Scientist: The starting design is a nanobody against a helix-turn-helix transcriptional regulator from Bacillaceae.

Target: MEIKKKLSEWKKGNPIKKFRKDKGLSQPDVASLLGVSTYTVQRWEDGSVNPSGDNGNKLNELIVGFDDEWKDWKKKRPTV

Starting nanobody: EVQLVESGGGLVQAGGSLRLSCVASGIIVEDVVMAWYRQPPGNERDWVATIVNRLKKYADSVKGRFTVSRDNAKNTLYLQMNSLEPEDTATYYCWDYTNKIWGQGTLVTVSS

The two are predicted to dock like this:
Amino acid sequence: MEIKKKLSEWKKGNPIKKFRKDKGLSQPDVASLLGVSTYTVQRWEDGSVNPSGDNGNKLNELIVGFDDEWKDWKKKRPTV
Amino acid sequence: EVQLVESGGGLVQAGGSLRLSCVASGIIVEDVVMAWYRQPPGNERDWVATIVNRLKKYADSVKGRFTVSRDNAKNTLYLQMNSLEPEDTATYYCWDYTNKIWGQGTLVTVSS
Repeated sequence: MEIKKKLSEWKKGNPIKKFRKDKGLSQPDVASLLGVSTYTVQRWEDGSVNPSGDNGNKLNELIVGFDDEWKDWKKKRPTV
Repeated sequence: EVQLVESGGGLVQAGGSLRLSCVASGIIVEDVVMAWYRQPPGNERDWVATIVNRLKKYADSVKGRFTVSRDNAKNTLYLQMNSLEPEDTATYYCWDYTNKIWGQGTLVTVSS
């Protein structure tokens, strides 16, 4: 099952997920740092919601080069 | 082998300032998530501030008075504490979120 497997692999490259695993942070830890819900972090990591506004600014402070990494990651999303 | 050693605590008058240091070995402070916590006498440890890359976050009780920073050349985390109040009296700890390591703490006492 090709698309479901491709989406799972694509999500592993999520910039937020890669960053937090590198730093030893859980999704709730990231949520606390950014002042958002864990649900919001989950939606960012599965690609269903894009960070924007103040959260986008905070993520650029948290993750070096976040805007470029996010843009590049979103471009690679598998399509049906 | 990771060690965090706090210093700079002491007795200070209300309204005064103090800078705490946390010297790290076995890690590079720039590469990890670092935080300050404090434990008032007879109470639990409370979160004070976190720094990771350019993001700095503060507890509401210290916003505008405390600043977390680091000096990467000295591998040292700092907490600049201004406008100190008696309720800031606590043992202050640095915390490495990434490796789950506490320092041993440094006592700050603020007198009126």

How does it sit?

Colleague: All structures here are modelled, so every binding effect is a prediction, not a measurement. Numbering runs sequentially along each chain. In CDR2, Thr50, Val52, Arg54, Leu55 and Lys57 lie against a patch formed by the target's helical Leu33, Glu61 and Leu62, while Asn53, Arg54 and Lys57 hydrogen-bond to its backbone. Asp31 and Val33 of CDR1, with Tyr97 and Thr98 of CDR3, gather around the target's Lys23 and Leu25.

Scientist: True or false: p.Thr98Ser strengthens predicted binding.

Colleague: False; it gets weaker. Serine keeps this CDR3 residue's hydrogen bond to the backbone of target Lys23 but no longer packs against that lysine. Threonine's extra methyl probably supplies useful contact.

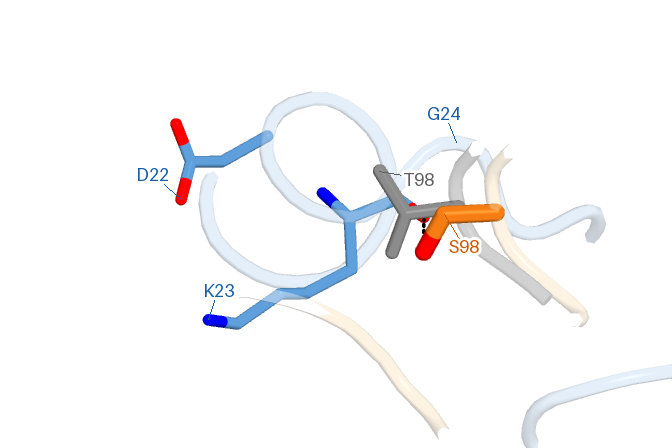
The p.Thr98Ser substitution near target Lys23 and Gly24, with the old side chain gray, the new one orange and target residues blue. These views use one predicted model apiece and draw its polar contacts as dashes; a bond that most other predictions lack is treated as absent in the text.

Scientist: Would a p.Leu55Ile variant, changed in CDR2, outperform the parent sequence?

Colleague: No, the two are predicted to tie. Both isomers rest on target Glu61 and Leu62, and an added contact between binder Val52 and target Leu33 brings no clear benefit. Leucine stays.

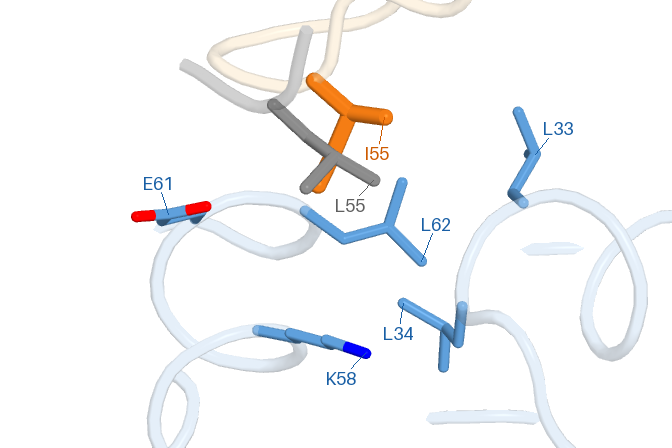
The p.Leu55Ile substitution with target Leu33, Glu61 and Leu62.

Scientist: Does p.Lys57Leu favour or disfavour binding?

Colleague: It strongly disfavours it in the prediction. Leucine still touches target Leu33 and, along with binder Leu55, reaches target Lys58, but it cannot make lysine's hydrogen bond to the Ser32 backbone. Binder Thr98 also loses its packing on Lys23. Added hydrophobic contact seems a poor trade for that polar anchor.

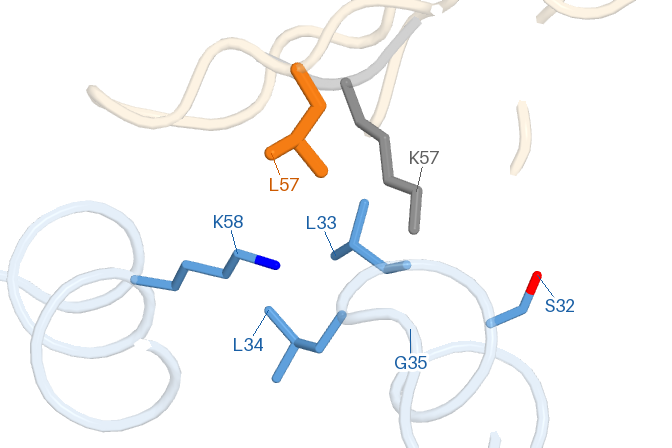
The p.Lys57Leu substitution with target Ser32, Leu33 and Lys58.

Scientist: Would p.Arg54Leu be a step backward?

Colleague: No, the prediction is more like standing still. Either residue packs on target Glu61 and pairs with it backbone to backbone, which suggests arginine's charge matters little here. The parent sequence is unchanged.

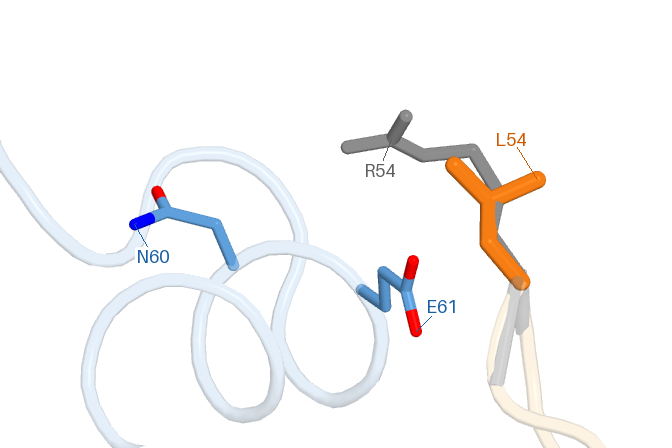
The p.Arg54Leu substitution with target Asn60 and Glu61.

Scientist: True or false: p.Thr50Tyr is expected to strengthen binding.

Colleague: False; predicted binding falls sharply. Threonine sits against target Leu33, whereas the tyrosine variant cannot be placed reliably on the target. The ring may be too bulky, but there are no dependable contacts to confirm that.

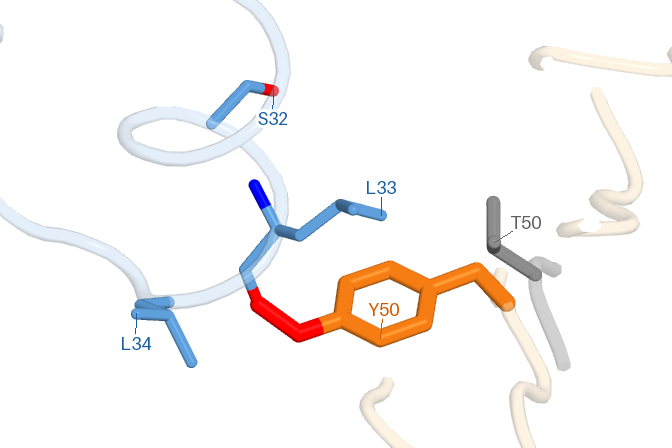
The p.Thr50Tyr substitution with target Ser32, Leu33 and Leu34.

Scientist: Would p.Thr50Ile outperform the parent sequence?

Colleague: Yes, it is predicted to, and it becomes the new parent sequence. Isoleucine keeps the contact with target Leu33, and binder Val52 now also meets target Phe19. It branches like threonine but lacks the hydroxyl, so it plausibly suits a leucine neighbour better while avoiding tyrosine's bulk.

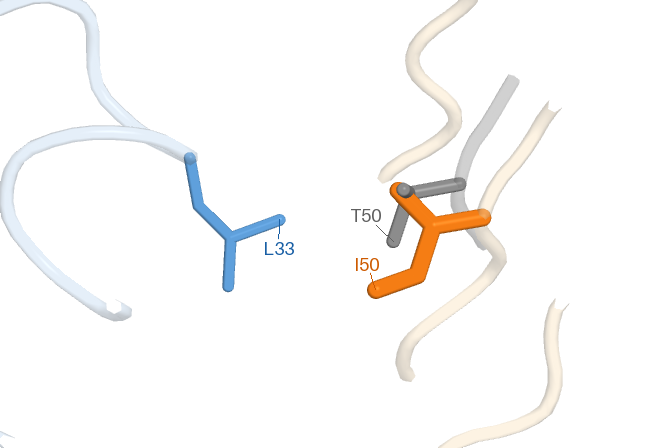
The p.Thr50Ile substitution with target Leu33.

Scientist: Comment on whether p.Tyr97His favours or disfavours binding.

Colleague: It favours predicted binding and is carried forward. In the current parent sequence, this CDR3 tyrosine packs on target Leu25 and Asp29 and hydrogen-bonds to Asp29. Histidine gives up the packing, keeps a bond to Asp29 and adds one to the backbone of Gly24, in a target loop. A more polar side chain may suit this spot.

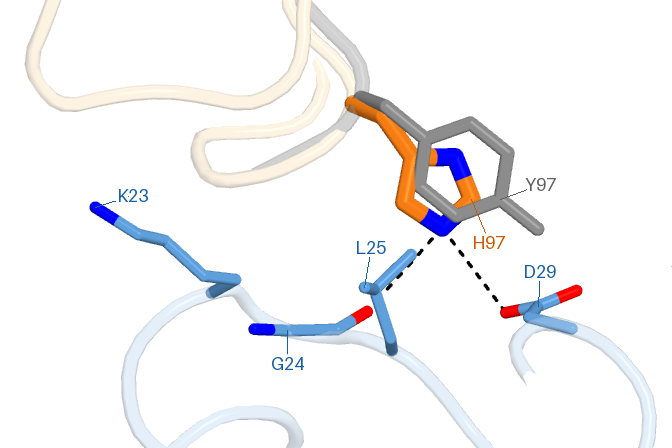
The p.Tyr97His substitution with target Gly24, Leu25 and Asp29.

Scientist: Would p.Asn53Glu set the binder back?

Colleague: Yes, modelled binding worsens greatly. Glutamate gains a salt bridge with target Lys23 and touches Phe19 and Leu62, but asparagine's hydrogen bond to the Leu62 backbone disappears, as does the pairing of binder Arg54 with Glu61. Unlike an amide, a carboxylate cannot donate a hydrogen bond, and the salt bridge apparently fails to compensate.

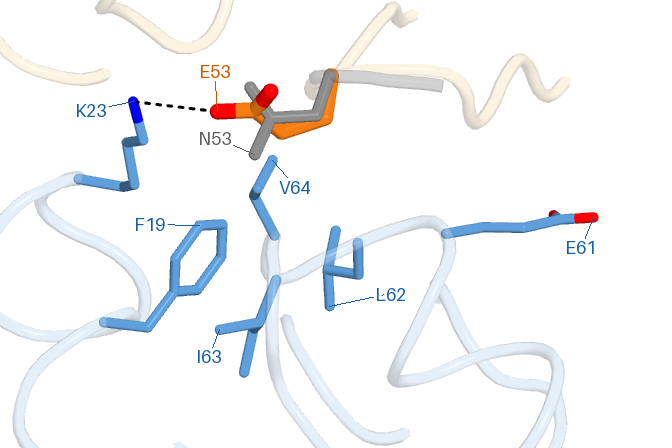
The p.Asn53Glu substitution with target Phe19, Lys23, Glu61 and Leu62.

Scientist: True or false: p.Val33Tyr, in CDR1, strengthens binding.

Colleague: False; it is predicted to be much weaker. Valine nestles against target Lys23 and Leu25. Tyrosine keeps Leu25 but trades Lys23 for Leu33, which binder Lys57 stops packing on. Binder Glu30 gains a backbone hydrogen bond to Lys23, yet the large ring probably upsets the surrounding fit.

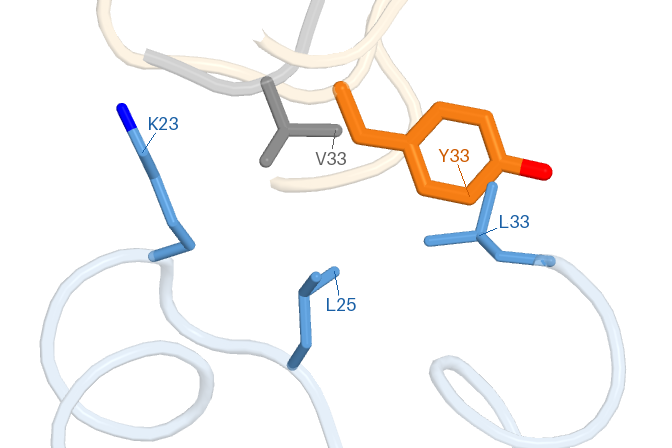
The p.Val33Tyr substitution with target Lys23, Leu25 and Leu33.

Scientist: Would p.Val33Leu beat the parent sequence?

Colleague: No, it is expected to underperform badly. Leucine holds on to target Leu25 but loses Lys23, and binder His97 loses its bond to Asp29. Both larger residues forfeit the Lys23 contact, so the space seems sized for valine.

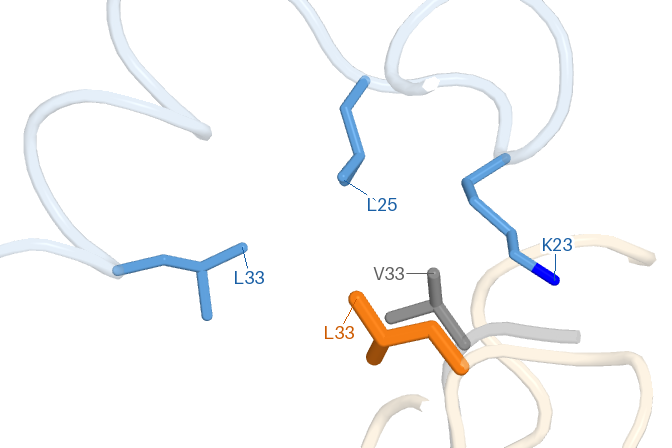
The p.Val33Leu substitution with target Lys23, Leu25 and Leu33.

Scientist: Does p.Asp31Glu help or hinder binding?

Colleague: Neither, by the prediction. This CDR1 residue hydrogen-bonds to target Lys23 through its own backbone, which glutamate does equally well. Aspartate stays.

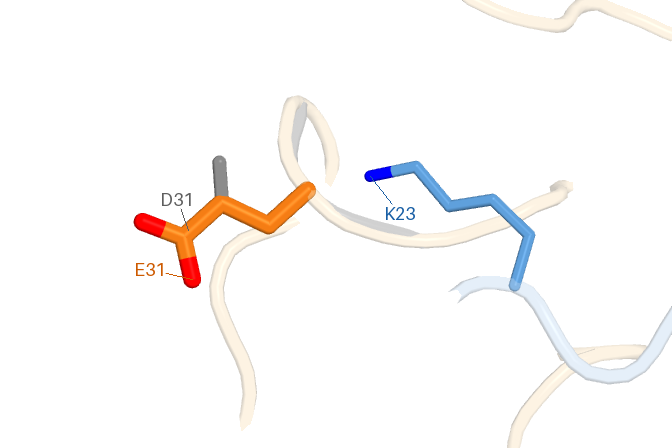
The p.Asp31Glu substitution with target Lys23.

Scientist: Would p.Lys57His be a step backward?

Colleague: Yes, predicted binding worsens. Histidine preserves the hydrogen bond to the target's Ser32 backbone and the Leu33 contact, but lacks the packing on Ser32 that lysine shows in this parent sequence. Taken with the leucine result, this suggests that both lysine's long reach and its donor tip are useful.

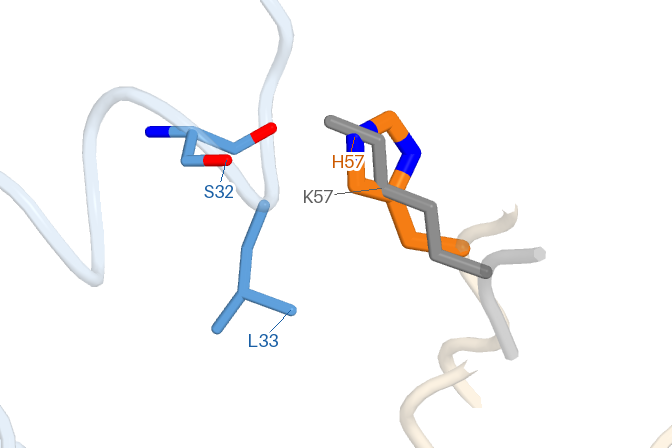
The p.Lys57His substitution with target Ser32 and Leu33.

Scientist: True or false: p.Leu55Phe strengthens binding.

Colleague: True, predicted binding improves, and it joins the parent sequence. Leucine here touches target Leu33, Glu61 and Leu62. Phenylalanine keeps those, extends to Leu34 and Lys58, and adds a backbone-to-backbone hydrogen bond with Glu61. The broad ring likely covers this leucine-rich surface more fully than leucine or isoleucine can.

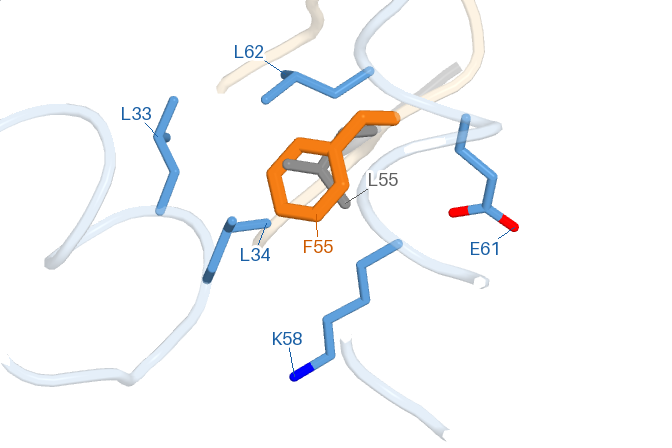
The p.Leu55Phe substitution with target Leu33, Leu34, Lys58, Glu61 and Leu62.

Scientist: With Phe55 in place, would p.Asp31Glu outperform the parent sequence?

Colleague: No, this round predicts a tie again. The backbone bond to target Lys23 persists and the longer side chain adds no contact, so aspartate remains.

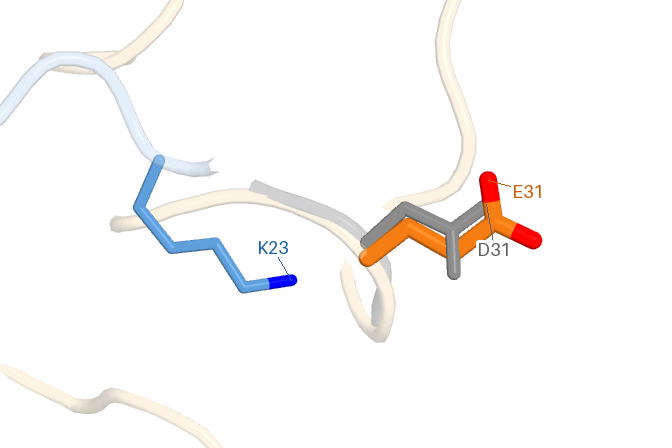
The p.Asp31Glu substitution beside target Lys23.

Scientist: Does p.His97Lys favour or disfavour binding?

Colleague: It is predicted to do neither, so histidine stays. In this parent sequence, His97 only grazes target Gly24, Leu25 and Asp29. Lysine packs on Leu25 and Asp29 and forms a salt bridge with Asp29, to no clear advantage. The contacts don't explain the tie, and they caution against leaning on histidine's earlier hydrogen bonds.

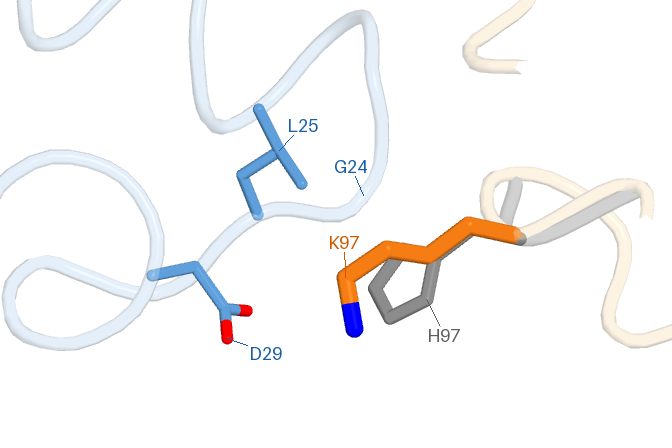
The p.His97Lys substitution with target Gly24, Leu25 and Asp29.

Scientist: Would p.Phe55Lys be a step backward?

Colleague: Yes, a large one in the prediction. Of phenylalanine's contacts, lysine retains only target Leu62, and the backbone bond to Glu61 goes. Binder Arg54 also loses a hydrogen bond to the Asn60 backbone, although Lys57 gains bonding and packing with Ser32. A flexible, charged chain is probably a poor cover for this hydrophobic patch.

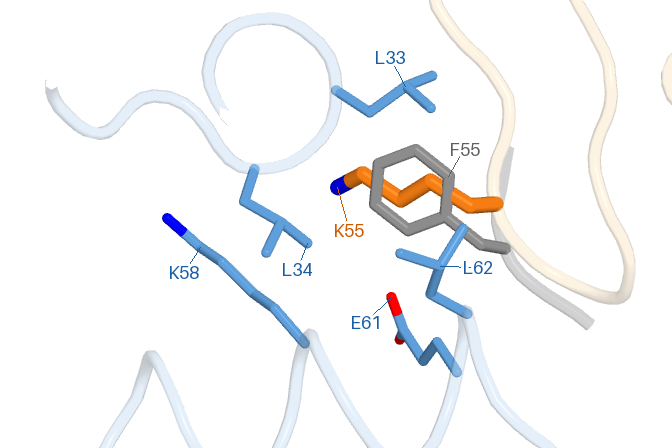
The p.Phe55Lys substitution with target Leu33, Leu34, Lys58, Glu61 and Leu62.

Scientist: Which design comes out best?

Colleague: The one carrying p.Thr50Ile/p.Leu55Phe/p.Tyr97His. It is predicted to bind far better than the starting nanobody, and its interface is modelled with confidence.

Its sequence: EVQLVESGGGLVQAGGSLRLSCVASGIIVEDVVMAWYRQPPGNERDWVAIIVNRFKKYADSVKGRFTVSRDNAKNTLYLQMNSLEPEDTATYYCWDHTNKIWGQGTLVTVSS

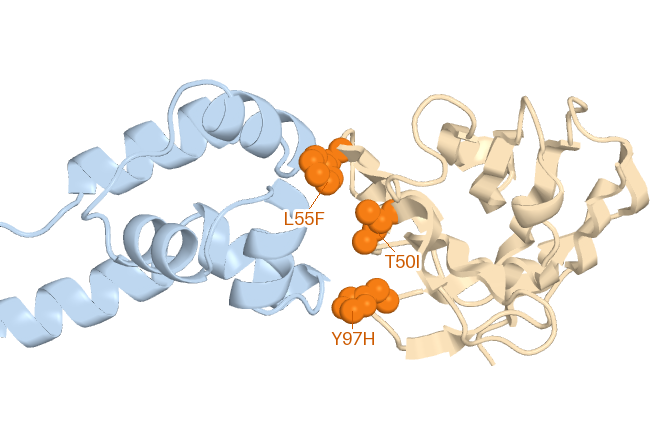
The whole final complex, with the target pale blue, the binder pale orange and side chains that differ from the start as orange spheres.

Scientist: So what does this target want from a binder?

Colleague: The predictions favour hydrophobic side chains of well-matched size, supported by hydrogen bonds to the target's backbone. CDR2 carries most of the interface: compact Ile50 on target Leu33, Val52 on Phe19 and Leu62, and aromatic Phe55 across Leu33, Leu34, Lys58, Glu61 and Leu62. Around them, the binder's Asn53 and Lys57 bond to the backbone at Leu62 and Ser32. On the other side, small, branched Val33 and Thr98 suit target Lys23.

There is some latitude at binder positions 31 and 54, which bond through their own backbones, and at 97, where histidine is preferred to tyrosine and lysine does about as well. The predictions argue against enlarging Val33, putting tyrosine at 50 or lysine at 55, trimming Thr98, swapping Lys57 for a shorter residue, or trading Asn53's hydrogen bond for a salt bridge.